The target is a domain region of a DNA polymerase beta domain protein.

Target sequence: MQAIKEQNLKEQVFEFLKTHKDELYEKFGVLHGGFFGSVAKGKEKENSDIDIYVEIEYSRIDLNAYLELIEYLEKAFKRKVDIITSNQLKHMRNHYKQNIIKNEIIHVF

Starting minibinder sequence: MSGLSREEKIELAYYFLSLFLKMVKEGEFERASREELAEIYREMLAVIRSGDLRKMREFAEEVARRVEDPILRAFFREFAALAR

Predicted complex (target, then binder):
Amino acid sequence: MQAIKEQNLKEQVFEFLKTHKDELYEKFGVLHGGFFGSVAKGKEKENSDIDIYVEIEYSRIDLNAYLELIEYLEKAFKRKVDIITSNQLKHMRNHYKQNIIKNEIIHVF
Amino acid sequence: MSGLSREEKIELAYYFLSLFLKMVKEGEFERASREELAEIYREMLAVIRSGDLRKMREFAEEVARRVEDPILRAFFREFAALAR
């Protein structure tokens, strides 16, 4: 093997969130960040979306900053990003899906 | 619904705020401008942070009467129902 293999997407997402956590908080109010879904399981396809989990301090974010957060992540990963917030997960009515997501989340910070 | 505590209603209000952001991102409110939606967000957050269910309900009812977009109107009617 080539001494360095391109990091898989799971490792790329983990490292990005970890190394940018201060900026994610300061600019977008992200208190805690993680990811789940196909990328977290290492089963993503070539064009799979990235499922991001965040806890947001709403007093630090407005509508524009929320939309900019998504663009920021999409630019970083060169893929479509779907965000679920801790509030959305907590109140998810489909408890089966809720439990799957809770078990899949890789909590980065 | 009538069995929810005030604290539980406030927590659900933050869920509504989260849902509002997602619906804006997905373009669900076709008959509302970005500036109008940003202003509504700021007002919504302010009433939720006040913790005053009456203020939340009155705000939501006022927005539902004022907005042109039918999906946005329905959203705030549901928010008002939470705050009763």

Every structure and outcome here is a computed prediction, and no affinity has been measured.

Compared with the running best, for now the starting design, does the K25H variant have improved predicted binding?

Yes, predicted binding improves. On binder helix 1, K25 lies against the target's L67 and I70, and H25 keeps the same partners, so the contacts alone do not explain the gain. A compact, mostly neutral ring may suit this nonpolar patch better than a flexible, charged lysine. K25H is carried forward.

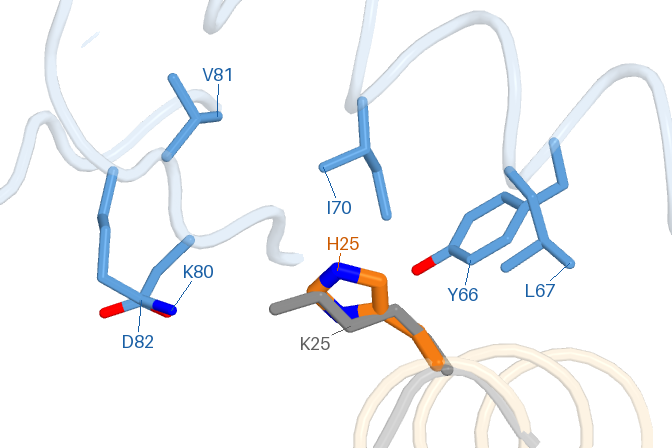
K25H, with the old side chain in gray, the new one in orange and target residues, including Y66, L67 and I70, in blue. Each close-up shows one of several predicted models, with close polar atoms joined by dashes; the text goes by what most predictions agree on, which may be fewer bonds.

Does L21Q strengthen the binder's modelled hold on the target?

No, predicted binding gets far weaker. L21, on binder helix 1, nestles against the target's L63 and Y66. With glutamine there, no reliable bound arrangement emerges, so its contacts cannot be read. The likely cost is placing a polar amide in a hydrophobic contact, and L21 stays.

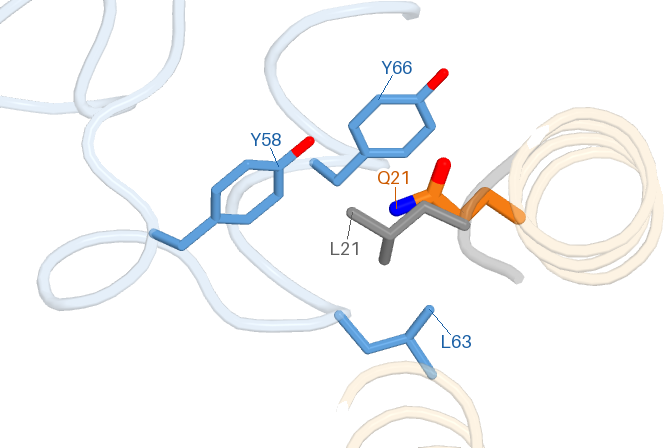
L21Q beside target residues Y58, L63 and Y66.

Which word fits the E11D variant's predicted binding: stronger or weaker?

Stronger. E11, on binder helix 1, rests against the target's K90 and H91 and forms a salt bridge with K90. D11 keeps both the packing and the salt bridge with K90, while its contact with H91 becomes a hydrogen bond. Being one carbon shorter, aspartate seems to place its carboxylate where it can serve both partners. E11D joins K25H in the running best.

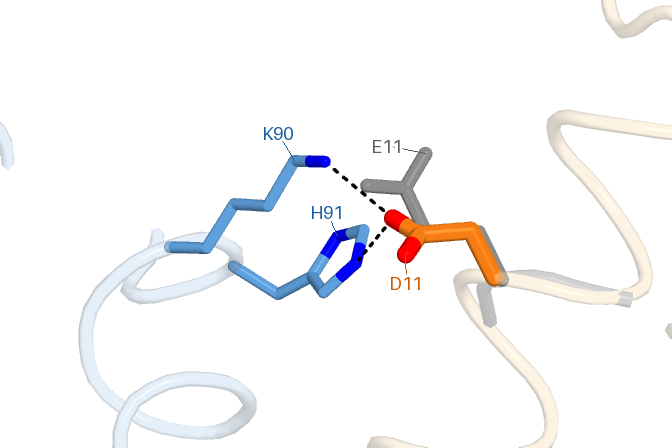
E11D with target residues K90 and H91.

Were the binder to carry K22Q, how would it fare relative to the running best?

It is predicted to be on par. K22, on binder helix 1, only grazes the target's Y66, I83 and Q88. Q22 makes a hydrogen bond to Q88, and the binder's Y41 picks up a contact with target L63. The new bond may do little more than replace bonds to water. The mutation is not kept.

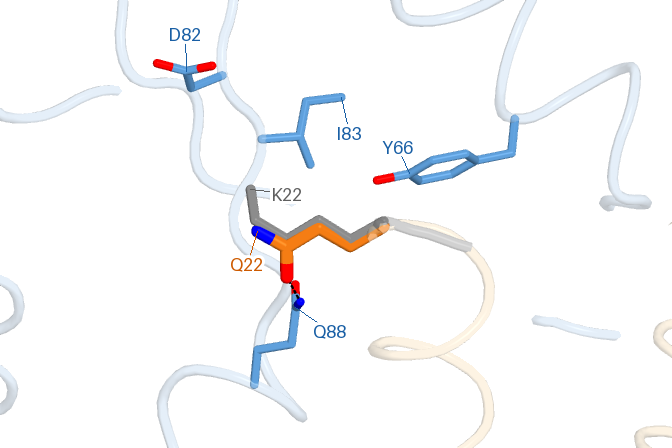
K22Q among target residues Y66, D82, I83 and Q88.

In which direction does R49Q push computed binding?

Nowhere; it stays about level. At this position on binder helix 2, arginine and glutamine alike just brush the target's S59, which suggests that little depends on the charge. Binder Y41 again gains contact with target L63, without evident benefit. The running best retains R49.

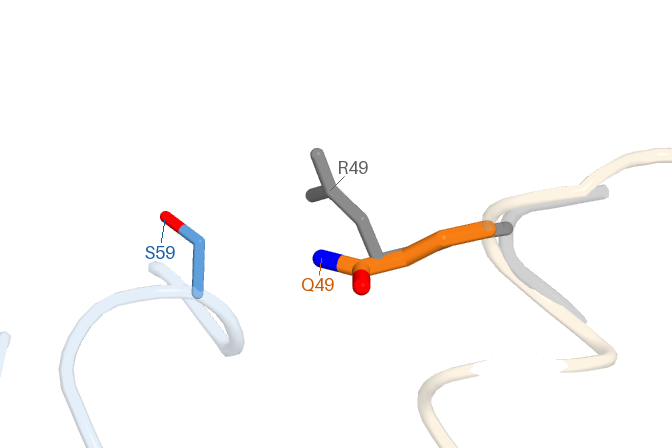
R49Q near target residue S59.

Could M44F give the binder a tighter hold on the target?

No, the predicted hold stays similar. Neither methionine nor phenylalanine at this position on binder helix 2 makes lasting contact with the target, so the aromatic ring apparently adds nothing to the interface. M44 remains.

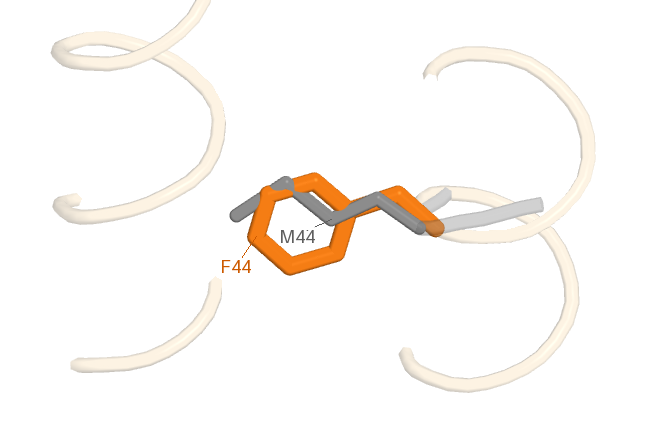
M44F, with no target residue close enough to be drawn.

Set against the running best, does the Y14L variant show improved binding?

No, predicted binding declines. Y14, on binder helix 1, leans on the target's Y58, whereas L14 makes only glancing contact with Y58 and with target N87. Leucine is hydrophobic too, but probably lacks the reach and broad, flat face that let one tyrosine pack against another. Y14 is retained.

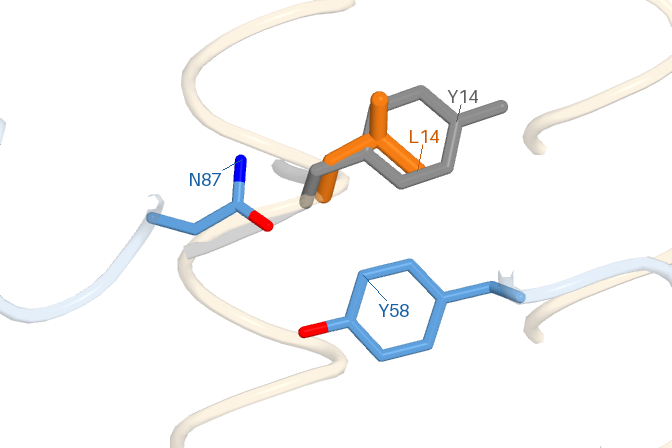
Y14L beside target residues Y58 and N87.

Does M1S strengthen the binder's grip on the target?

No, modelled binding stays roughly where it was. The binder's first residue lies in a loop and has no persistent target contact as either methionine or serine, which plausibly explains the indifference. The running best is unchanged.

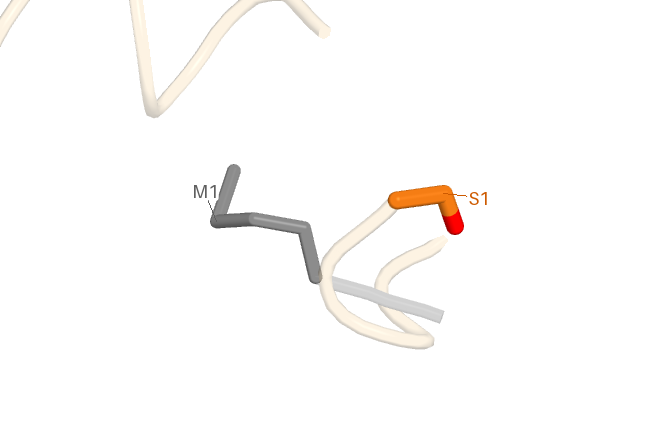
M1S, with the old binder laid onto the new pose and no target residue near enough to show.

Is the H25K variant's predicted binding stronger or weaker?

Weaker. This mutation restores the original lysine on binder helix 1, now with D11 present. Both side chains again lie against the target's L67 and I70, leaving the cause unresolved. Still, histidine comes out ahead with either acid at binder position 11, which supports a local preference, perhaps for less charge beside these nonpolar residues. H25 stays.

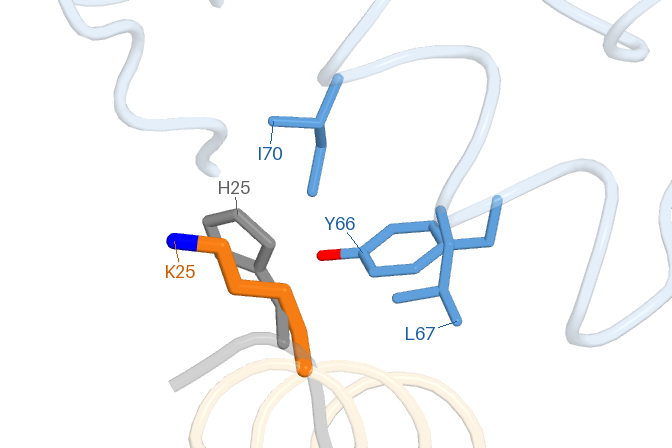
H25K with target residues Y66, L67 and I70.

If the binder carried R31K, how would it compare with the running best?

It is expected to bind about equally well. The mutation exchanges one positive side chain for another in a binder loop, and neither settles against the target. It is not carried forward.

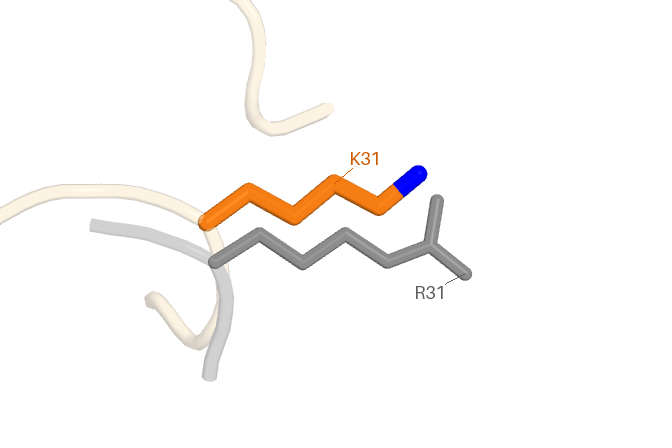
R31K, with no target residue within drawing range.

Which way does E28K move predicted binding?

Neither way; it stays put. This binder loop position makes no stable target contact before or after. Even a charge reversal has little effect, suggesting that the target scarcely senses the charge here. The running best keeps E28.

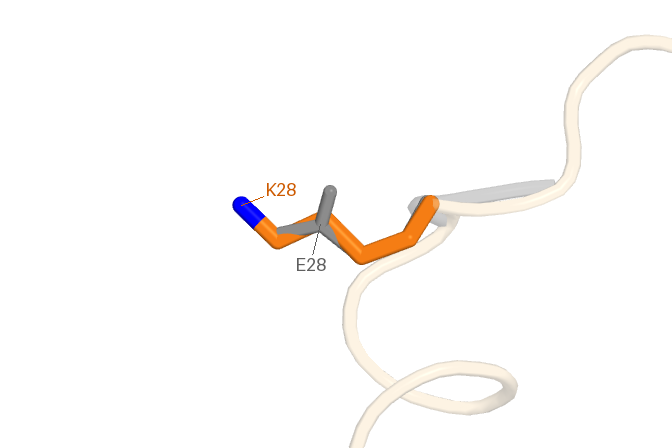
E28K, with no target residue nearby to display.

Could L21I tighten the binder's hold on the target?

No, the predicted hold is far looser. Like leucine, I21 on binder helix 1 meets the target's L63 and Y66, but contacts shift elsewhere. Binder S18 gains a hydrogen bond to target Y58 and stops packing against target T85, while binder R34 loses its packing against target L63 and L67.

Isoleucine branches closer to the backbone and may change how the helices seat on the target. Taken with L21Q, this suggests that the site needs leucine's shape as well as its hydrophobicity. L21 is kept.

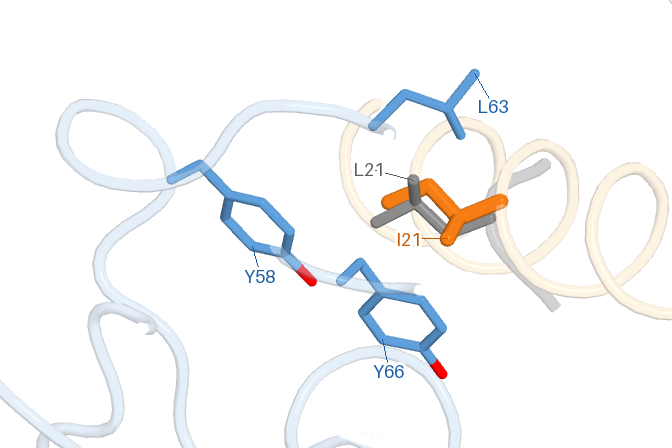
L21I alongside target residues Y58, L63 and Y66.

Relative to the running best, is binding improved in the Y15R variant?

No, predicted binding declines sharply. Y15, on binder helix 1, spreads across the target's N87, Q88 and H91. The arginine variant yields no trustworthy placement on the target, so its contacts are unknown. Losing the aromatic ring may remove important packing, and a positive charge may be unwelcome in the region of target K90. Y15 stays.

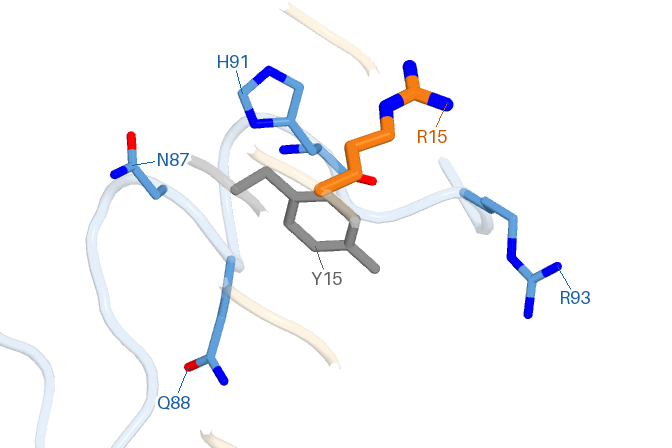
Y15R with target residues N87, Q88, H91 and R93.

Does Y41W strengthen the binder's attachment to the target?

No, computed binding gets weaker. Y41, on binder helix 2, hydrogen-bonds to the backbone of target I61 and rests against target D62. W41 lies against the target's Y58, I61 and D62 but lacks that bond. Broader packing apparently cannot make up for a well-placed hydroxyl, and Y41 is retained.

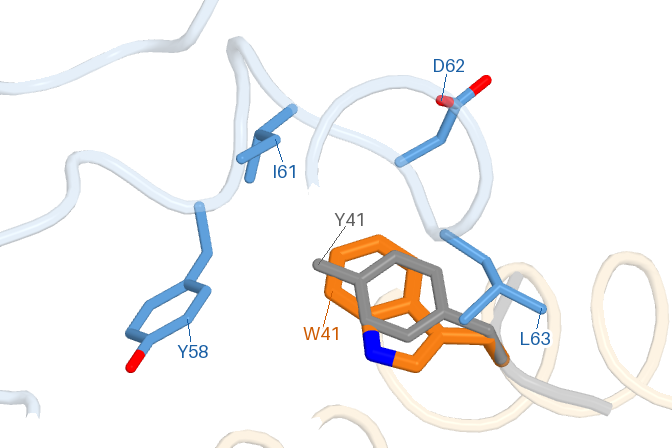
Y41W among target residues Y58, I61, D62 and L63.

Which describes the D11Y variant's expected binding: stronger or weaker?

Weaker, by a wide margin. On binder helix 1, D11 makes a salt bridge with target K90 and a hydrogen bond to target H91. Y11 touches both residues but forms neither interaction, while binder Y41 gains packing against target I61. The lost polar pairing probably drives the drop, though tyrosine's bulk may contribute. D11 remains.

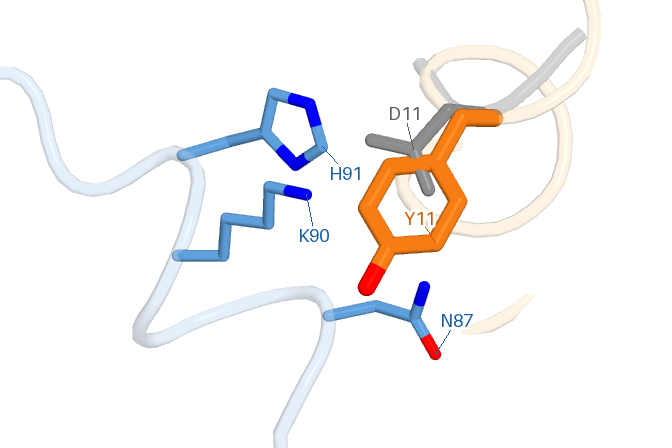
D11Y beside target residues N87, K90 and H91.

Were the binder to carry S18D, how would it fare against the target?

It is predicted to do worse than the running best. S18, on binder helix 1, hydrogen-bonds to target T85 and sits against both T85 and target Q88. D18 keeps these contacts and adds packing and a hydrogen bond with target Y58, while binder R34 loses its contact with target L63. The cost of stripping water from a charged group in this close setting may outweigh the extra bond. S18 is kept.

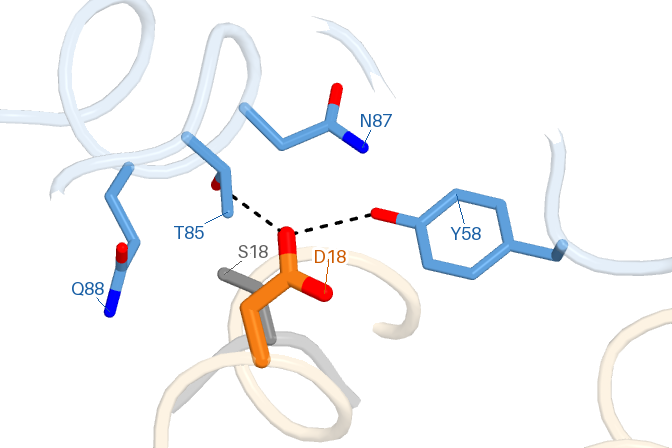
S18D with target residues Y58, T85, N87 and Q88.

The best design overall carries E11D/K25H. It is predicted to bind far better than the starting design, and its interface is modelled with confidence.

Final sequence: MSGLSREEKIDLAYYFLSLFLKMVHEGEFERASREELAEIYREMLAVIRSGDLRKMREFAEEVARRVEDPILRAFFREFAALAR

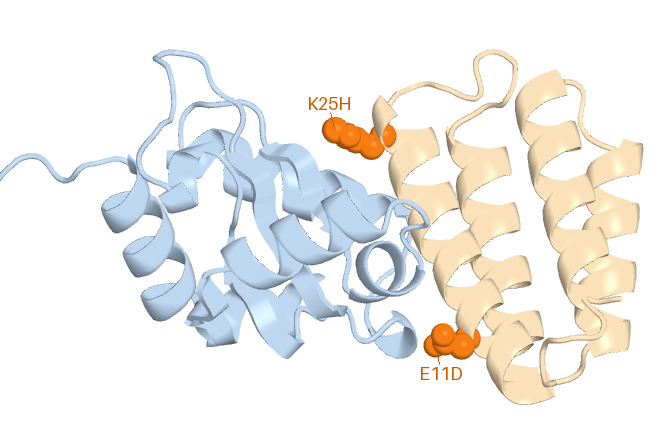
The whole final complex, with the target in pale blue, the binder in pale orange and the E11D/K25H side chains as orange spheres.

The predictions favor a binder that fits the target's hydrophobic patch of L63, Y66, L67 and I70 closely, using leucine at binder position 21 and histidine rather than lysine at 25. The binder's V24, R34 and A38 also cover this patch, although no variant tests them. Target Y58 is better served by tyrosine than leucine at binder position 14, with the untested L17 and L45 of the binder alongside.

At the target's polar sites, the predictions favor a short acid at binder position 11 to pair with K90 and H91, and tyrosine at 15 to lie across N87, Q88 and H91. They also favor a small, neutral hydrogen-bonding side chain at binder position 18 for target T85, and a tyrosine at 41 that reaches the backbone of target I61.

The binder mutations to avoid are those that put glutamine or isoleucine at 21, arginine at 15 or tyrosine at 11, all with large predicted losses, followed by leucine at 14, aspartate at 18 and tryptophan at 41. The mutations tried at binder positions 1, 22, 28, 31, 44 and 49, at or beyond the edge of the interface, make little difference. Added contacts alone are a poor guide, since the predictions favor side chains whose shape and charge match the target surface they face.